Biochemist: The target is a protein-tyrosine-phosphatase from Bacteroidales.

Its sequence is: MWPFSPSTTTLACSGLLEGATDWHSHILPGVDDGIKTIDETFDTLRTMKEAGVARVYLTPHIMEDVPNTPCALRQHFERLCESTADVADMPELALGAENMLDTVFSGRLTERDLIPISARTPGHADTLLVETSFANPPMGLYEILSDTLKAGYFPMLAHPERYLYMSESDYTRLRREGVMLQLNLPSIAGFYGPQVKQRAIHLLKKGMYDFTGSDTHSLKWYRRLLEAPIPRSLVKHLAPIMSPR

The starting binder is: MSEEIRRLMRRLATLGKRISGLLALLRKGSITPKEQKAYNDSVGAFRETYKQYAEAKEREARQ

Predicted complex (target, then binder):
Amino acid sequence: MWPFSPSTTTLACSGLLEGATDWHSHILPGVDDGIKTIDETFDTLRTMKEAGVARVYLTPHIMEDVPNTPCALRQHFERLCESTADVADMPELALGAENMLDTVFSGRLTERDLIPISARTPGHADTLLVETSFANPPMGLYEILSDTLKAGYFPMLAHPERYLYMSESDYTRLRREGVMLQLNLPSIAGFYGPQVKQRAIHLLKKGMYDFTGSDTHSLKWYRRLLEAPIPRSLVKHLAPIMSPR
Amino acid sequence: MSEEIRRLMRRLATLGKRISGLLALLRKGSITPKEQKAYNDSVGAFRETYKQYAEAKEREARQ
Repeated sequence: MWPFSPSTTTLACSGLLEGATDWHSHILPGVDDGIKTIDETFDTLRTMKEAGVARVYLTPHIMEDVPNTPCALRQHFERLCESTADVADMPELALGAENMLDTVFSGRLTERDLIPISARTPGHADTLLVETSFANPPMGLYEILSDTLKAGYFPMLAHPERYLYMSESDYTRLRREGVMLQLNLPSIAGFYGPQVKQRAIHLLKKGMYDFTGSDTHSLKWYRRLLEAPIPRSLVKHLAPIMSPR
Repeated sequence: MSEEIRRLMRRLATLGKRISGLLALLRKGSITPKEQKAYNDSVGAFRETYKQYAEAKEREARQ
């Protein structure tokens, strides 16, 4: 029996990433504010695989100011998959999108012009990764989320800990209304400051999160994330949501 | 809309632009320790200002 454990660990040393799924990343090259080149994409994916990550969802932004289309993104993804097909030691790749909850999204939802994250269990609904404004919630946030559910998709709200206007009752309501929550791993590492970190830890210890993601925008971001100190007490709370399959 | 609420909204906008600029550096992995501190301080100031804004909105709604 150990007389004590260090008060911190890292994602790299904790074993948490072994077999993990990363549900949120900006690694598809050249389509948003994330990684720009295929070479950096390769280096990042290999770094993730070496850390133990088994599956990576590439979730580029779709929003008014980043007007990607599902068709164009699927073409970019197919080219990436062709480039990685013969490369050993790559994670499994999947395509999604980080959808801003704006009026463009409402239209795309109606027309079903989407890239859903496919359900792993037969008969379960597909998921849409969504985000909202950090500064001001959109008018009718819960209406848009309800419309998403009625269209047959589980909304997964990205990085809810970063929306400074949300209260405890907002998080409870989101979960009650069927919205799943995705933790950005950098939040518990302090990347977004102590207020976001404290909120992320609070929500995590209360079992409010369903998924995790790196929100990777660069190789340097991911390397910093791997080595950043995180509270060791969080390992038991993170383990169940690192590979929900 | 009252002068207090307009002032708080302008401050939130200013802080939001500062946060967004520093976040871009963080995402590229080029943020310095001083810039990280500025980011952290700006997020803290934003949260406090938003609290004041929400309280002011509630007070004026009761009138």

Structural biologist: Every structure and outcome here is predicted by computation, and none is measured.

Biochemist: Suppose the binder has alanine in place of both Gly16 and Gly44. What happens to binding?

Structural biologist: It is predicted to improve greatly, and this variant becomes the parent for the next round. Ala16 newly grazes target Phe134 and Ala135, Ala44 brushes target Gln195 as glycine does, and binder Ile19 gains packing against target Phe134. Each edit sits in a different helix, and alanine favors helices more than glycine does, so the pair may steady the fold.

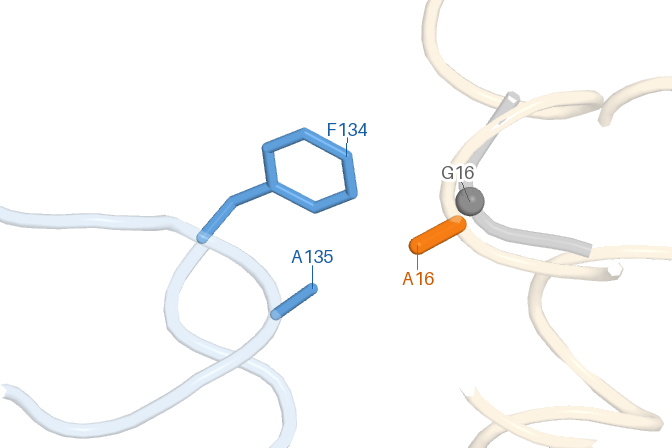
Alanine in place of binder Gly16 is shown with target Phe134 and Ala135, with the old residue gray, the new orange and the target's blue. These views use one predicted model apiece and draw its polar contacts as dashes; the description keeps to bonds found in a majority of the models.

Biochemist: Would glutamine in place of both Lys28 and Arg47 tighten or loosen the grip?

Structural biologist: Tighten it, by prediction, so this is the new parent. Position 28 skims target Ser218 and Lys220 either way. In the second helix, Arg47 lies near the target's likewise positive Arg199, whereas Gln47 rests against target Gln195. Relief of that repulsion may outweigh binder Phe46 losing contact with target Leu164, though neither edit is isolated.

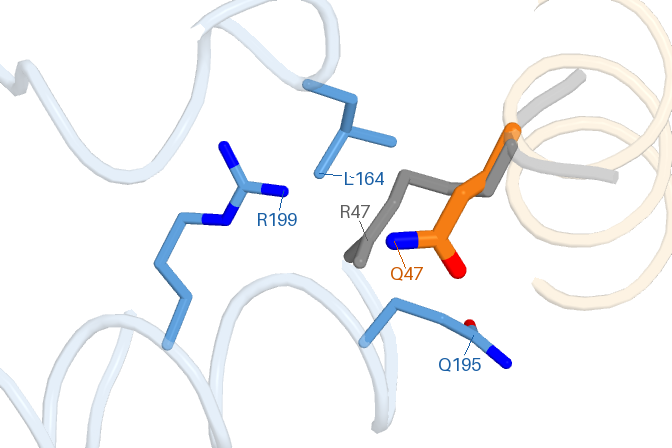
Glutamine in place of binder Arg47 is shown with target Leu164, Gln195 and Arg199.

Biochemist: Is binding lost or gained with isoleucine in place of both Leu23 and Leu26?

Structural biologist: Predicted binding declines sharply. In the first helix, position 23 trades target Tyr192 for Phe134, while position 26 keeps target Tyr192 and Trp221 but loses Phe191. Hydrogen bonds from binder Arg27 to target His217 and binder Gln36 to target Arg224 also go. Isoleucine branches nearer the backbone and may fit this aromatic surface poorly.

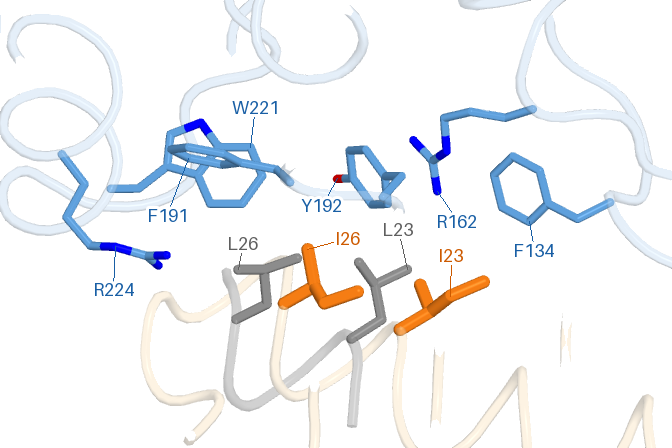
Isoleucines in place of binder Leu23 and Leu26 are shown with target Phe134, Phe191, Tyr192 and Trp221.

Biochemist: Is glutamate in place of Gly29 an upgrade or a downgrade?

Structural biologist: A large predicted downgrade. Gly29 sits in the binder's loop, just touching target Ser218 and Lys220, and the variant has no reliable placement on the target. The turn may need a backbone shape that glycine adopts most easily.

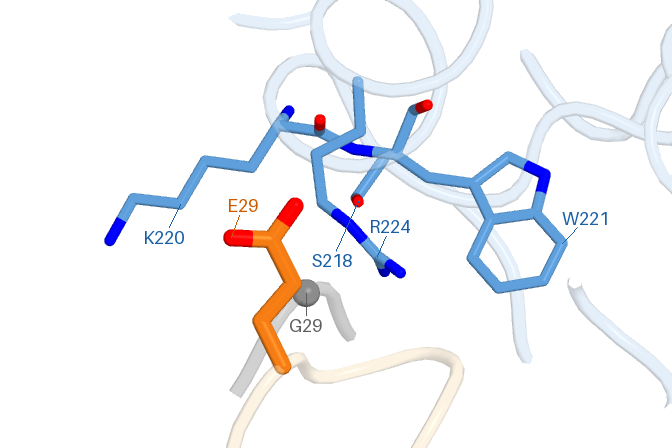
Glutamate in place of binder Gly29 is shown with target Ser218 and Lys220.

Biochemist: Suppose we put glutamate in place of Arg27 and isoleucine in place of Phe46. What follows?

Structural biologist: Binding is expected to weaken greatly. Arg27 forms a salt bridge with target Asp33 and a hydrogen bond with His217. Glutamate loses both and faces the target's negative Asp33 and Asp215, which probably repel it. Ile46 also gives up the packing on target Ala135, so either edit may contribute.

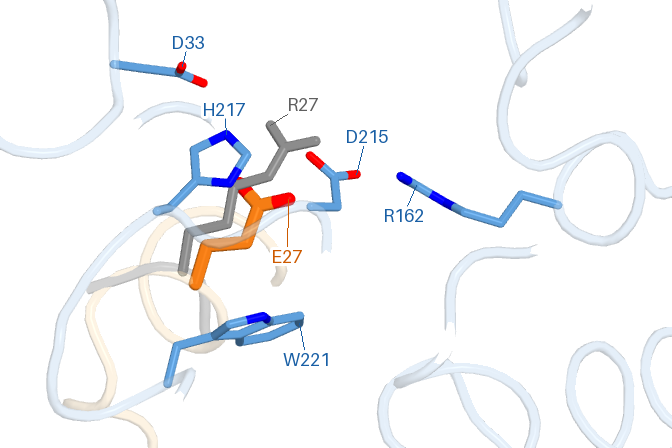
Glutamate in place of binder Arg27 is shown with target Asp33, Asp215 and His217.

Biochemist: Would leucine in place of Tyr39 and isoleucine in place of Val43 tighten or loosen the grip?

Structural biologist: Loosen it considerably, as modelled. In the second helix, Tyr39 lies against target Tyr192, while leucine only grazes Phe191. Position 43 goes from light touches to packing on target Leu164, apparently too little compensation, and binder Arg27 loses its hydrogen bond to target His217.

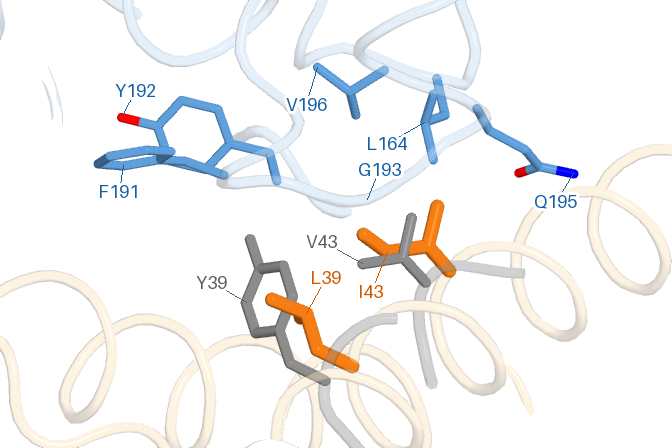
Leucine in place of binder Tyr39 and isoleucine in place of Val43 are shown with target Leu164, Phe191 and Tyr192.

Biochemist: Is binding lost or gained with phenylalanine in place of Leu26 and aspartate in place of Gln28?

Structural biologist: Much is predicted to be lost. The binder shifts, with Phe26 keeping target Phe191 but leaving Tyr192 and Trp221 for Gly193 and Pro194. Asp28 gains a salt bridge to target Arg224, yet binder Arg27 loses its own to target Asp33. The new contacts seem a poor exchange.

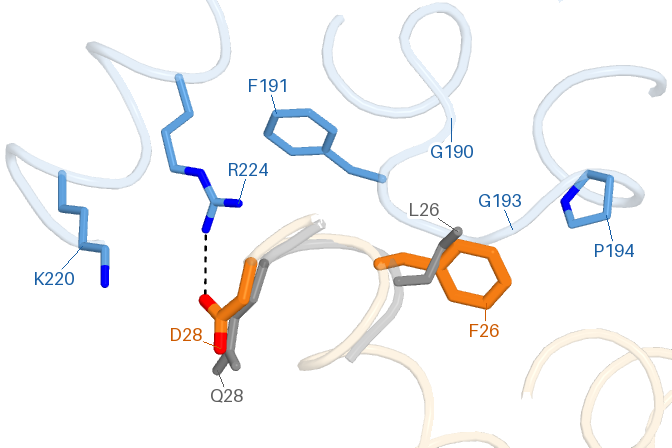
Phenylalanine in place of binder Leu26 and aspartate in place of Gln28 are shown with target Phe191, Pro194 and Arg224, the parent overlaid on the new pose.

Biochemist: Is valine in place of Leu26 an upgrade or a downgrade?

Structural biologist: A steep downgrade in the prediction. Leucine nestles against target Phe191, Tyr192 and Trp221, whereas the valine variant finds no dependable binding position. This lone edit shows that Leu26 matters, perhaps for both its reach and its shape.

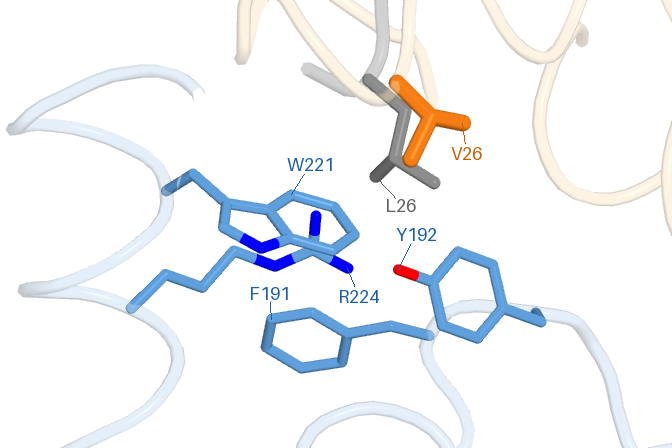
Valine in place of binder Leu26 is shown with target Phe191, Tyr192 and Trp221.

Biochemist: Suppose glutamate in place of Arg27 comes with glutamine in place of Gly29. What happens?

Structural biologist: Computed binding weakens greatly. The binder's placement is too uncertain to read new contacts. Reversing the charge beside target Asp33 and removing the loop glycine could each be responsible.

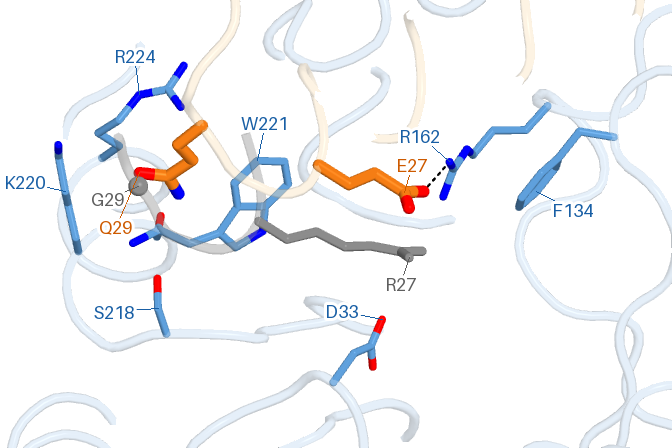
Glutamate in place of binder Arg27 and glutamine in place of Gly29 are shown with target Asp33, Ser218 and Lys220.

Biochemist: Would valine in place of Gln28 and serine in place of Phe46 tighten or loosen the grip?

Structural biologist: Loosen it a great deal, the prediction says. Position 28 still skims target Ser218 and Lys220, but small, polar Ser46 loses target Ala135, and binder Asn40 comes off target Gly193. The missing ring is a plausible cause, although valine is also a poorer helix former than glutamine.

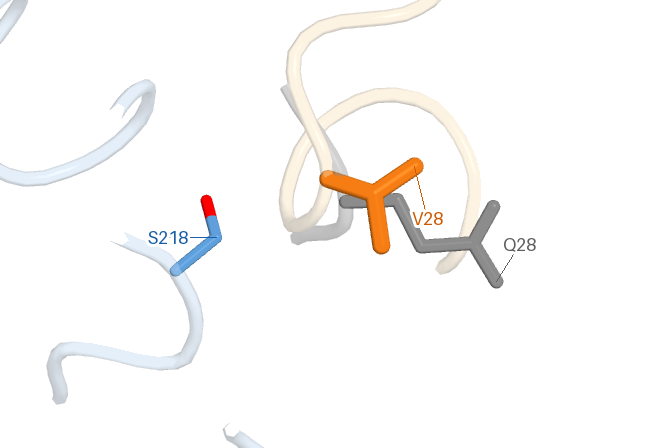
Valine in place of binder Gln28 is shown with target Ser218.

Biochemist: Is binding lost or gained with threonine in place of Gln36 and methionine in place of Phe46?

Structural biologist: Modelled binding falls steeply. From the second helix, Gln36 hydrogen bonds to target Arg224 and the backbone of Phe191. Threonine, probably too short, reaches neither, and Met46 only brushes target Phe134 and Ala135. A new salt bridge from binder Arg27 to target Asp215 does not rescue the variant.

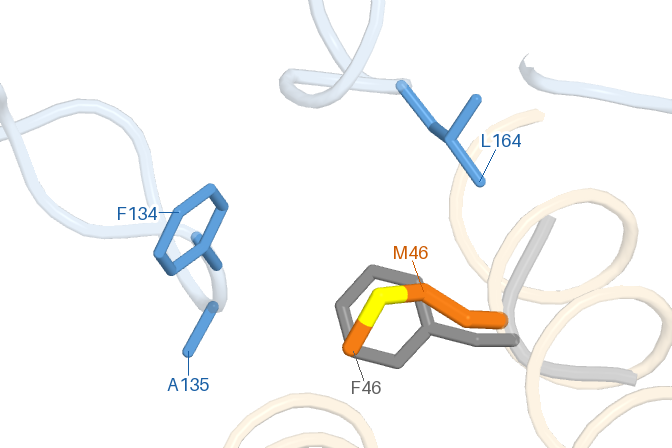
Methionine in place of binder Phe46 is shown with target Phe134, Ala135 and Leu164.

Biochemist: Is histidine in place of Gly29 an upgrade or a downgrade?

Structural biologist: A major downgrade is expected. Glycine's light touch on target Ser218 and Lys220 gives way to an uncertain complex. Since glutamate fares similarly, the likelier problem is loop geometry or crowding rather than charge.

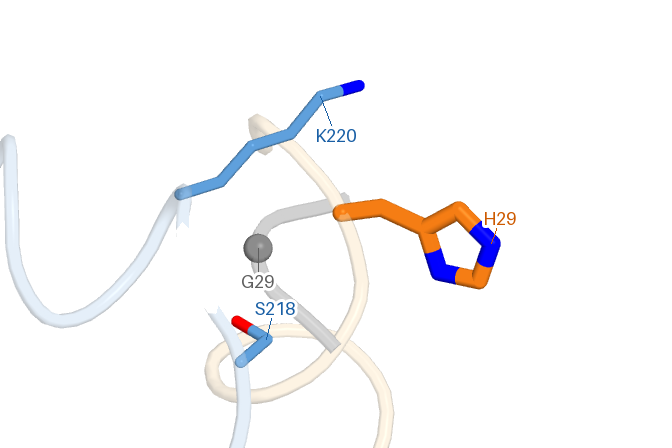
Histidine in place of binder Gly29 is shown with target Ser218 and Lys220.

Biochemist: Suppose there is tyrosine in place of Leu23. How does binding respond?

Structural biologist: Little change is predicted, so the parent stays. Tyrosine leans on target Trp221 instead of Tyr192. Binder Arg27 loses its hydrogen bond to target His217 and its packing on Trp221, but settles against target Asp33 and away from positive Arg162. These changes may roughly cancel.

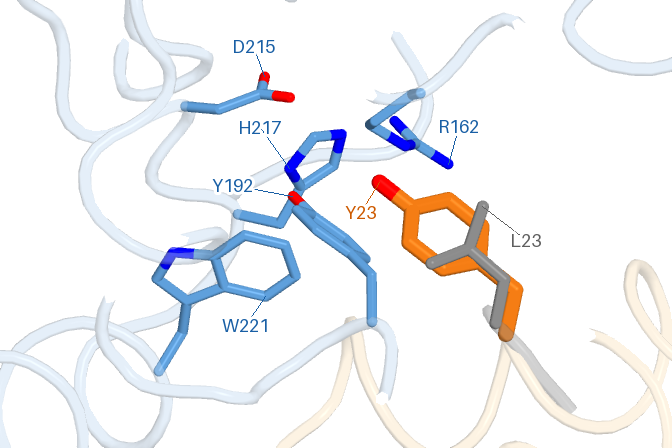
Tyrosine in place of binder Leu23 is shown with target Tyr192, His217 and Trp221.

Biochemist: Would threonine in place of Ala16 and arginine in place of Tyr39 tighten or loosen the grip?

Structural biologist: Loosen it severely, by prediction. No trustworthy arrangement emerges, so new contacts cannot explain it. Arginine removes the ring that meets target Tyr192, and threonine may unsettle the first helix.

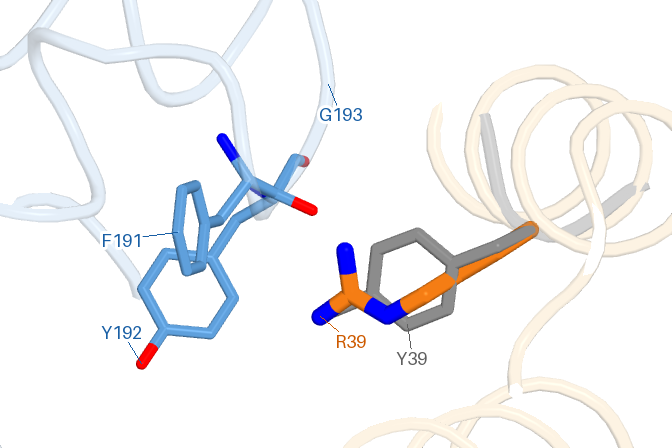
Arginine in place of binder Tyr39 is overlaid on the parent's pose, with target Phe191, Tyr192 and Gly193.

Biochemist: Is binding lost or gained with aspartate in place of Leu23 and alanine in place of Leu26?

Structural biologist: A large loss is predicted. Asp23 exchanges packing on target Tyr192 for a salt bridge with Arg162, and Ala26 scarcely reaches target Trp221 and Arg224. The charge pair apparently cannot replace the leucines' hydrophobic packing.

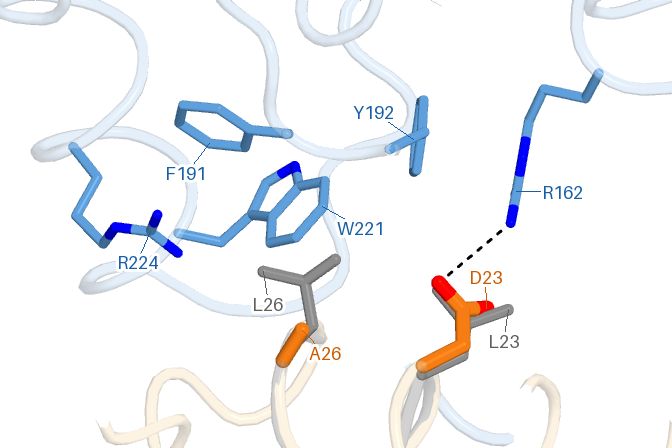
Aspartate in place of binder Leu23 and alanine in place of Leu26 are shown with target Arg162, Tyr192 and Trp221.

Biochemist: Is tyrosine in place of Leu26, with tryptophan in place of Tyr39, an upgrade or a downgrade?

Structural biologist: A large computed downgrade. Both original residues press on target Tyr192, and the variant cannot be placed with confidence. Larger rings may overcrowd that shared patch.

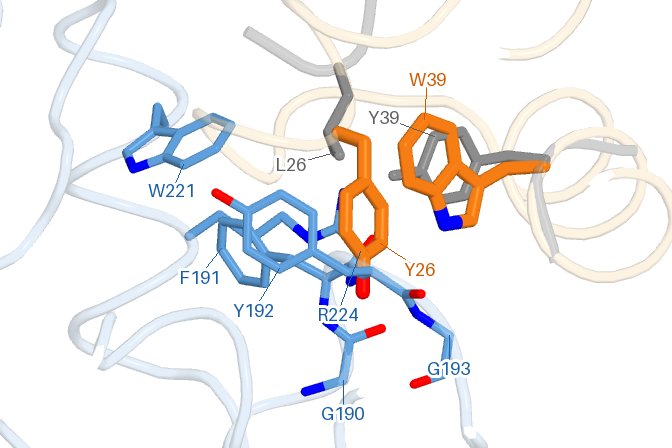
Tyrosine in place of binder Leu26 and tryptophan in place of Tyr39 are overlaid on the parent's pose, with target Phe191, Tyr192 and Trp221.

Biochemist: Suppose we put methionine in place of Gln47. What happens to binding?

Structural biologist: It is predicted to improve, making this the parent. Methionine keeps the contact with target Gln195 and adds Leu164, which binder Phe46 also regains. A flexible, nonpolar side chain probably suits that leucine without repelling target Arg199.

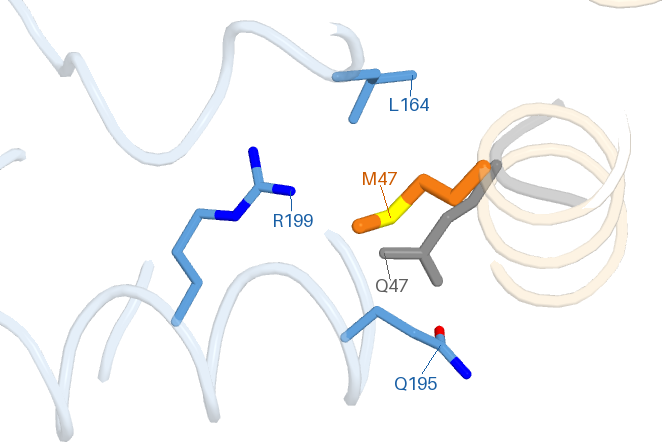
Methionine in place of binder Gln47 is shown with target Leu164, Gln195 and Arg199.

Biochemist: Which design is best overall?

Structural biologist: The one carrying Ala16, Gln28, Ala44 and Met47, which has a confidently modelled interface and far better predicted binding than the start.

Its sequence is: MSEEIRRLMRRLATLAKRISGLLALLRQGSITPKEQKAYNDSVAAFMETYKQYAEAKEREARQ

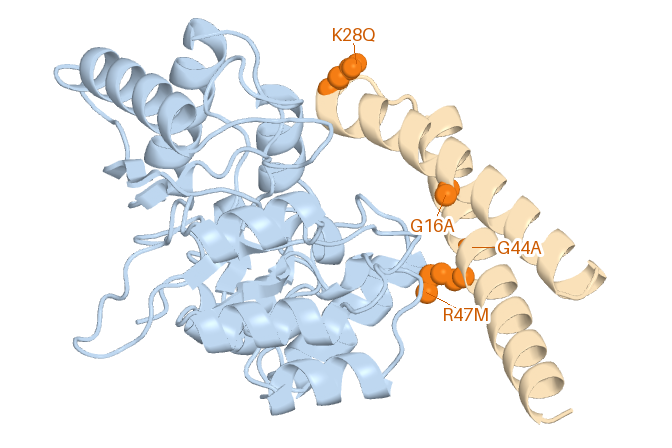
The final complex has the target in pale blue, the binder in pale orange and side chains differing from the start as orange spheres.

Biochemist: What does this target want from a binder?

Structural biologist: The predictions favor well-fitted hydrophobic packing on the target's Phe191, Tyr192 and Trp221, supplied by binder Leu26 with Leu23 and Tyr39. Position 23 tolerates tyrosine, but every variant replacing Leu26 fares much worse. They also favor nonpolar Phe46 and Met47 against target Leu164, and alanine over glycine at binder positions 16 and 44, taken together. Binder Ile19, Asn40 and Tyr50 add packing, though no round varies them.

The favored polar contacts run from binder Arg27 to target Asp33 and His217, and from binder Gln36 to target Arg224 and the Phe191 backbone. The evidence for binder positions 27, 36, 39 and 46 comes only from paired edits.

In the binder, the predictions argue against replacing the loop's Gly29, reshaping Leu26 or trading hydrophobic packing for a salt bridge, and more tentatively against negative charge at position 27 or positive charge at position 47.